# Shaping an antibody interface on a bacterial lipase

The target, a lipase from Gammaproteobacteria: MALEKGIAELVREFIDAGRPSSREQNIDDRRRGYLASTVLAGEQEKRVQVEDIELDGMAFRVVSPLNASGALPAIIYYHGGCFISGGFATHDHQLRQLAYHSGCRVIAVQYRLAPEHTFPAAHDDAERGALIIHRRAEQLGIDASRITLAGDSAGGHLALVTALRLKTAQAWQPAQLVLIYPMLDATASMKSYIDNGKDYIITEDYPAQRL

The starting antibody Fv: VH: QVQLQQSGPGLVKPSGTLSLTCAVSGASISGGYEWSWVRQSPGRGLEWIGGILDSGSSYYSPSLKSRVTMSVDQPKNQFSLHLTSVTAADTAVYYCARLSYGEGYWGQGTLVTVSS VL: DIQLTQSPSSLSVSVGDRVTITCRASQAISRYLAWYQQKPGKAPKLLLYAASNLASGVPSRFSGSGSGTDFTLTISSLQPEDFATYYCQHLFYNFFFGGGTKVEIK

The site centers on a helical stretch, running from charged Asp28, Asp29 and Arg32 to nonpolar Leu35, Ala36, Val39 and Leu40. Asp52, Arg61, Phe88, Ala89 and Gln110 form a neighboring patch.

Antibody residues carry H: or L: for heavy or light chain and are numbered sequentially along each; unprefixed residues belong to the lipase. Each candidate is compared with the baseline, the best design so far. All structures and effects come from a model's calculations, not from measurements.

## Light-chain aromatics along the helix

Mutating L:tyrosine 32 to phenylalanine in CDR-L1 is predicted to be tolerated, with little change in rank. Tyrosine packs against Ser37, Val39 and Leu40, while phenylalanine keeps only Val39. The hydroxyl appears dispensable, and the baseline stays.

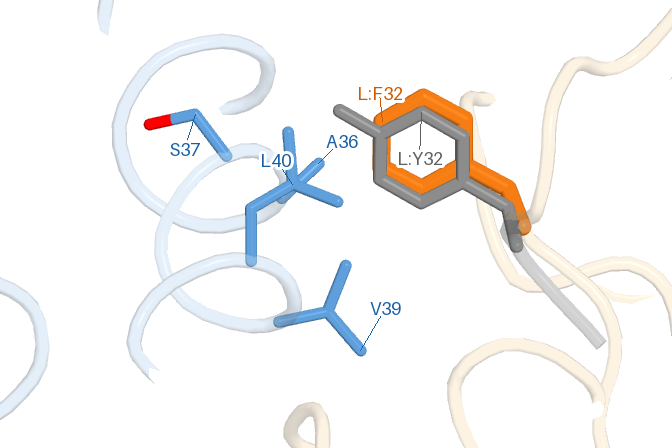
L:Tyr32 to Phe near Ser37, Val39 and Leu40, with the old side chain gray, the new one orange and target residues blue. The close-ups each come from a single predicted structure, whose polar contacts are dashed; the text goes by what most predictions agree on, which may be fewer bonds.

With L:phenylalanine 92 to glutamate in CDR-L3, predicted binding is much weaker. The original ring rests on Ala36, and the model cannot place the mutant reliably. Burying a charge against this nonpolar surface is probably costly.

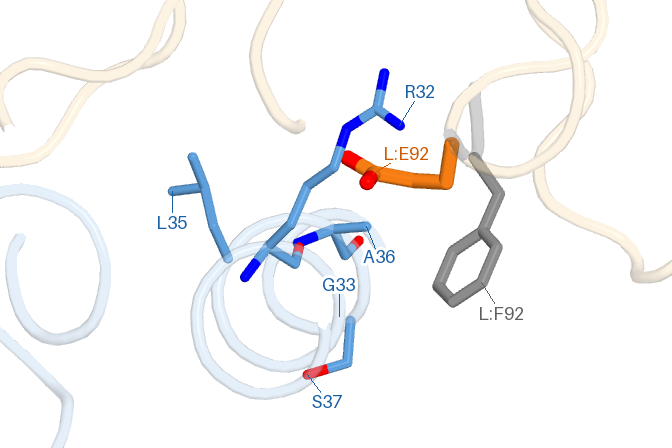
L:Phe92 to Glu, overlaid on the baseline pose near Gly33, Ala36 and Ser37.

Changing L:phenylalanine 92 to tyrosine also ranks far worse, again without a convincing pose. Only a hydroxyl is added, so keeping a ring is not enough. The pocket by Ala36 may lack room or a partner for polar groups.

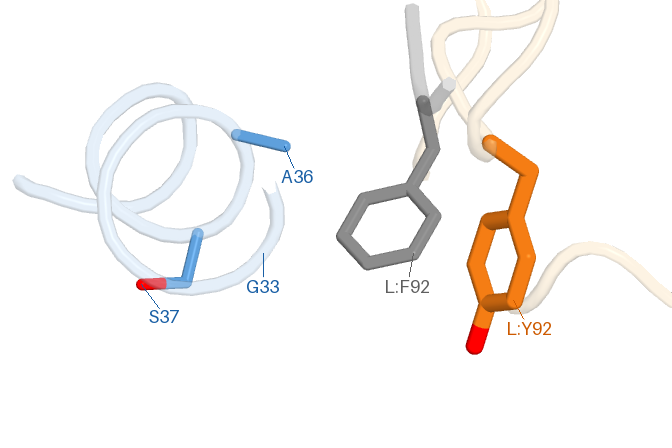
L:Phe92 to Tyr, overlaid on the baseline pose near Gly33, Ala36 and Ser37.

## Around Arg32

The CDR-H1 mutation H:glutamate 34 to threonine is strongly disfavored by the calculation. Glutamate forms a salt bridge with Arg32, which short, neutral threonine cannot reproduce. No dependable pose emerges, suggesting that this charge pair anchors the complex.

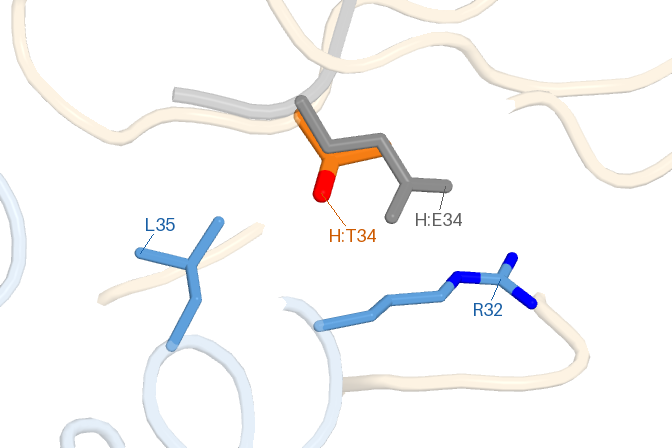
H:Glu34 to Thr, overlaid on the baseline pose near Arg32 and Leu35.

A candidate combining H:glutamate 34 to alanine, L:leucine 54 to arginine and L:tyrosine 93 to arginine is expected to be a much weaker binder. Its placement is uncertain. In the baseline, L:Leu54 of CDR-L2 only grazes Glu43, while L:Tyr93 of CDR-L3 packs against Arg32 and hydrogen-bonds to it through the backbone. Losing the salt bridge could suffice, though a new positive charge near Arg32 may also hurt.

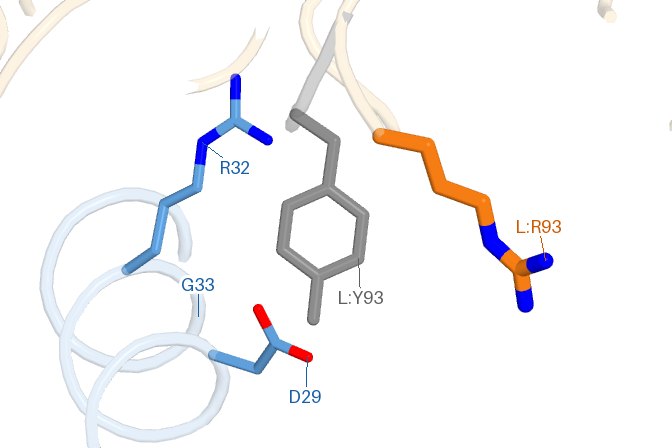
L:Tyr93 to Arg, overlaid on the baseline pose near Asp29, Arg32 and Gly33.

Together, H:serine 55 to aspartate, H:tyrosine 59 to serine and H:serine 100 to glutamate rank far worse, with no trustworthy pose. In the baseline's CDR-H2, H:Ser55 brushes Asp28, and H:Tyr59 hydrogen-bonds to Asp29 and leans on Arg32. H:Ser100 of CDR-H3 lies against Leu35. New acids beside an aspartate and a leucine are plausible liabilities, but their effects cannot be separated.

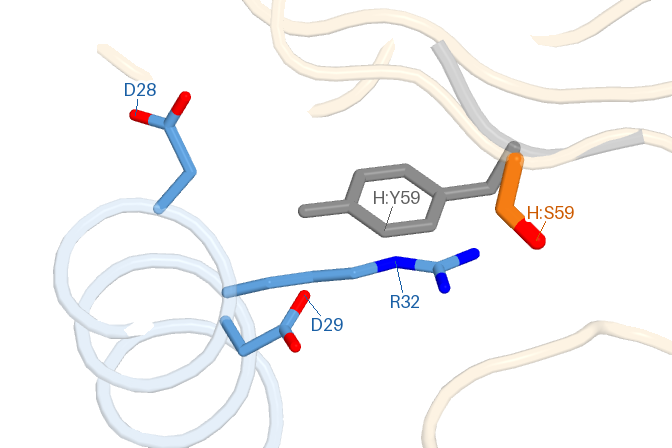
H:Tyr59 to Ser, overlaid on the baseline pose near Asp28, Asp29 and Arg32.

## The Val39 surface and the Phe88 patch

Predicted binding is weaker with H:tyrosine 101 to glycine, L:tyrosine 32 to glutamate and L:phenylalanine 92 to isoleucine. These rings cover the helix from Ala36 to Leu40, with H:Tyr101 of CDR-H3 against Thr38 and Val39. Without them, the antibody docks differently: L:Glu32 forms a salt bridge with Arg128, L:Ile92 meets Leu131, Ile132 and Arg135, and H:Gly101 skims Asp56 and Gly57. The rings may collectively hold the original pose.

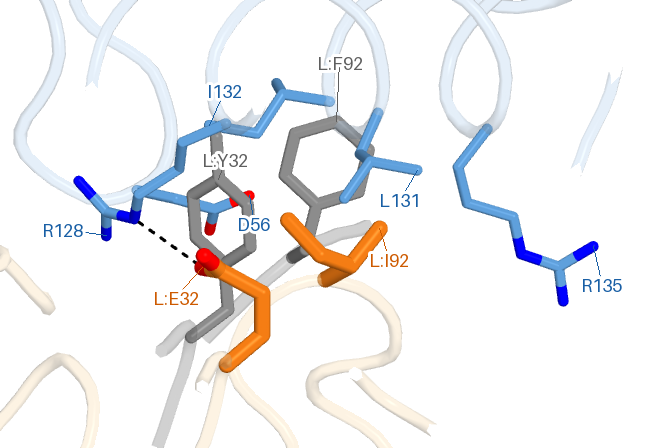
L:Phe92 to Ile and L:Tyr32 to Glu near Arg128, Leu131, Ile132 and Arg135, with the old binder overlaid on the new pose.

The combination of H:serine 28 to glutamate, H:glycine 31 to phenylalanine and H:tyrosine 101 to leucine ranks about level with the baseline. In CDR-H1, position 28 loses its hold on Asp52. H:Phe31 packs against Asp52, Ala59, Phe88 and Gln110, keeping glycine's backbone bond to Ala89 but not to Phe88. H:Leu101 moves to Leu35 and Ala89, and the light chain gains packing on Ser37 and Val39. Gains and losses may cancel, and these mutations are not kept.

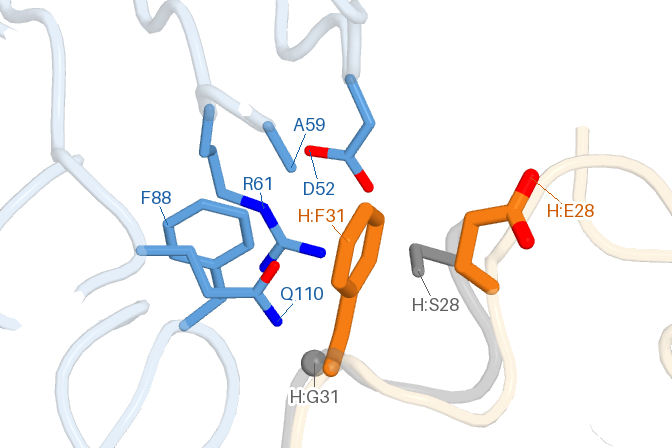
H:Gly31 to Phe and H:Ser28 to Glu near Asp52, Ala59, Phe88 and Gln110.

Mutating H:glycine 32 to alanine, H:tyrosine 101 to glycine and L:tyrosine 32 to glutamate is predicted to be very damaging. The model settles on no pose. H:Gly32 of CDR-H1 lightly touches Leu35 and Ala89, where a methyl might crowd. Both candidates sharing these tyrosine mutations fare poorly, consistent with Val39 and Leu40 needing nonpolar cover.

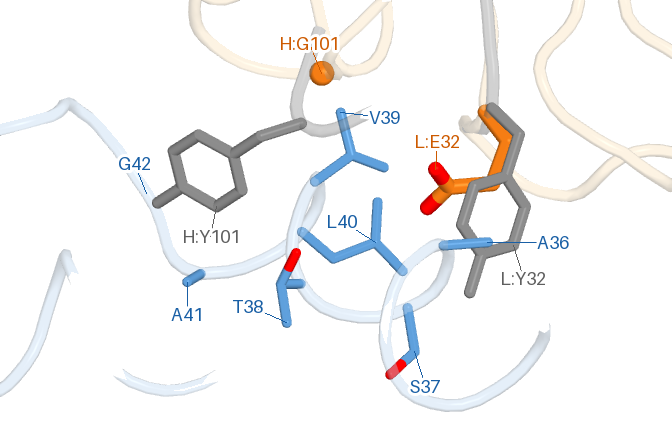
H:Tyr101 to Gly and L:Tyr32 to Glu, overlaid on the baseline pose near Thr38, Val39 and Leu40.

## The charged end of the helix and the light-chain rim

The single mutation H:tyrosine 59 to glycine ranks better and enters the baseline. It gives up the Asp29 hydrogen bond and most contact with Arg32. However, H:Leu53 now packs against Arg31 and Arg32, and H:Ser57 hydrogen-bonds to Arg31. Elsewhere, backbone bonds to Asp52 and Phe88 disappear, as does H:Tyr101's packing on Val39. Removing the ring may let CDR-H2 settle closer, which also suggests that losing it was not the main problem in the earlier serine-containing candidate.

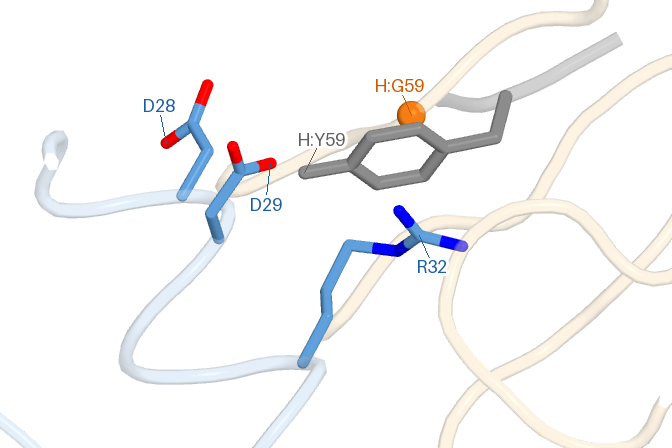
H:Tyr59 to Gly near Asp28, Asp29 and Arg32.

On this baseline, the calculation disfavors L:serine 30 to arginine with L:tyrosine 49 to phenylalanine and L:tyrosine 93 to phenylalanine. Position 30 in CDR-L1 remains at the fringe of Leu40. Framework position 49 keeps its packing on Val39 and Gly42 but loses a hydrogen bond to the Glu43 backbone. Position 93 loses its hydrogen bond and packing with Glu24. Missing hydroxyls are a likely explanation, although no mutation is isolated.

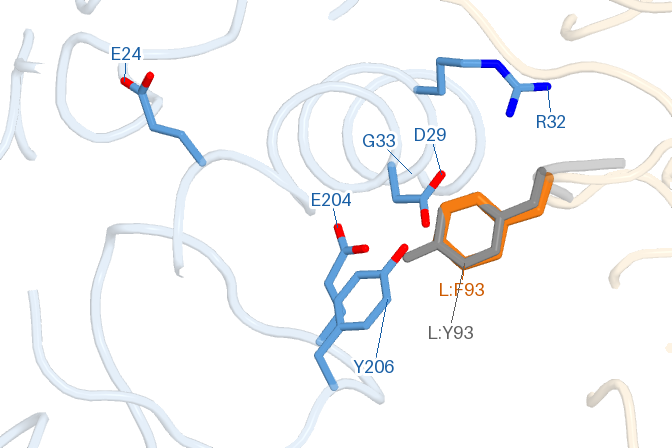
L:Tyr93 to Phe near Glu24, Asp29, Arg32 and Gly33.

## CDR-H3 and CDR-H1 around Ala89

A candidate with H:serine 58 to threonine, H:tyrosine 101 to arginine and L:leucine 91 to glycine is expected to be a stronger binder, and all three carry forward. Whereas H:Tyr101 rests on Thr38 and Gln44, arginine lies along Leu35 and Ala89 and hydrogen-bonds to Thr38 and the Ala89 backbone. Its long aliphatic stem and polar tip seem suited to this mixed surface. Position 58 in CDR-H2 stays peripheral to Asp28 and Arg32, position 91 in CDR-L3 releases Val39, and L:Tyr93 reaches Arg23. The gain belongs to the combination.

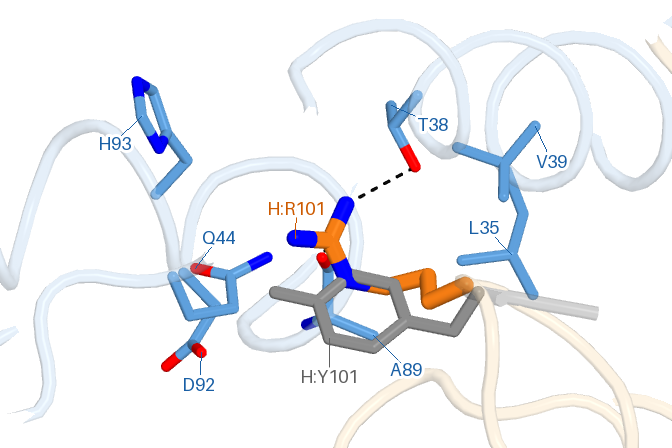
H:Tyr101 to Arg near Leu35, Thr38, Gln44 and Ala89.

Changing H:glycine 31 to lysine ranks worse. Lysine keeps the backbone bond to Ala89 and adds packing on Asp52 and Phe88, so the contacts do not explain the decline. Since phenylalanine was accommodated in an earlier combination, charge near Arg61 is a likelier cause than bulk alone.

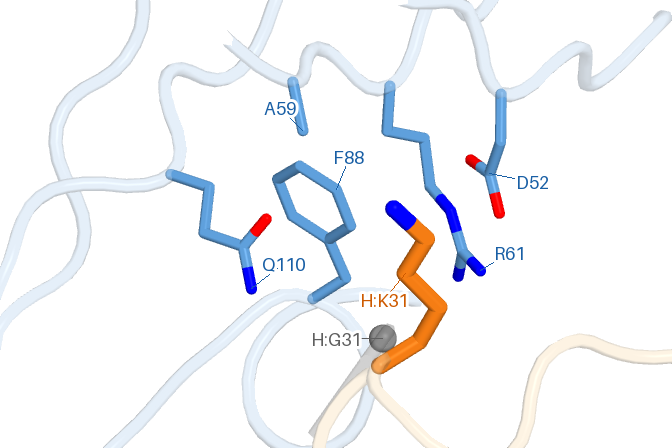
H:Gly31 to Lys near Asp52, Arg61 and Phe88.

With H:serine 28 to lysine, H:arginine 101 to histidine and H:glycine 102 to arginine, predicted binding is essentially unchanged. Position 28 trades a glancing contact with Asp52 for one with Glu54, and histidine makes no lasting contact. H:Arg102, where glycine only brushed Val39, packs against Val39 and Gln44 and hydrogen-bonds to the backbone of Thr38, Val39 and Gly42. Other bonds form to Gln44, while H:Ser30 loses Gln110. The new arginine may compensate for the old, and the baseline stays.

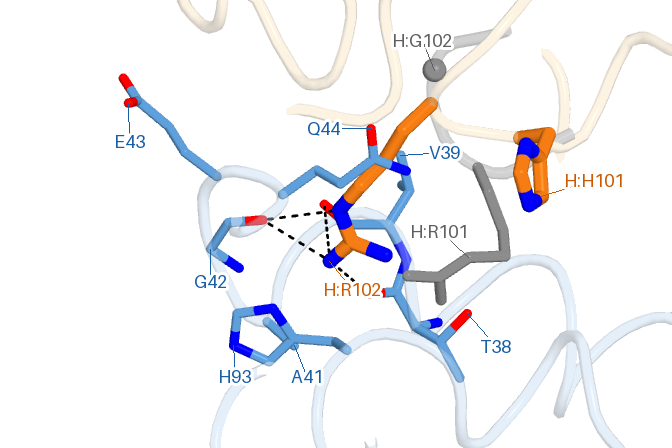
H:Arg101 to His and H:Gly102 to Arg near Thr38, Val39, Gly42 and Gln44.

## The whole interface

The best design carries H:Thr58, H:Gly59, H:Arg101 and L:Gly91. It ranks far better than the start, with a confidently predicted interface.

Its sequence: VH: QVQLQQSGPGLVKPSGTLSLTCAVSGASISGGYEWSWVRQSPGRGLEWIGGILDSGSTGYSPSLKSRVTMSVDQPKNQFSLHLTSVTAADTAVYYCARLSRGEGYWGQGTLVTVSS VL: DIQLTQSPSSLSVSVGDRVTITCRASQAISRYLAWYQQKPGKAPKLLLYAASNLASGVPSRFSGSGSGTDFTLTISSLQPEDFATYYCQHGFYNFFFGGGTKVEIK

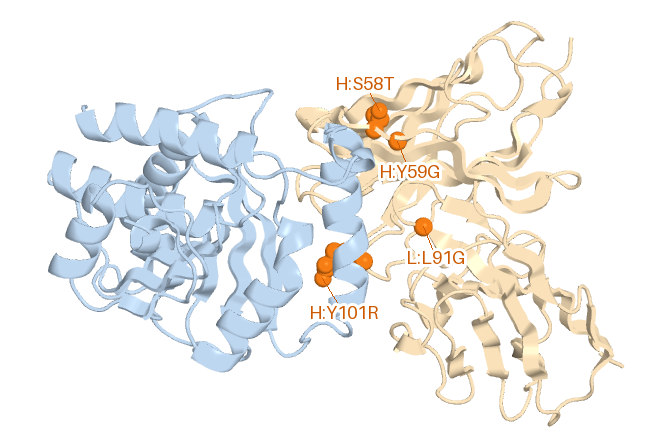
The final complex, with the target pale blue, the binder pale orange and side chains differing from the start as orange spheres.

The predictions favor an acid at H:34 to pair with Arg32, phenylalanine at L:92 against Ala36, and an aromatic ring at L:32 over Val39. Glycine at H:59 is preferred to tyrosine, with H:Leu53 and H:Ser57 engaging the helix's charged end. H:Tyr33 supports the neighboring patch at Arg61 and Ala89. With evidence only from combinations, the predictions also favor arginine in CDR-H3 near Thr38 and keeping the tyrosines at L:49 and L:93.

They argue against removing the Arg32 salt bridge, putting a charge or hydroxyl at L:92, placing lysine at H:31, or stripping several rings from the nonpolar helix face at once.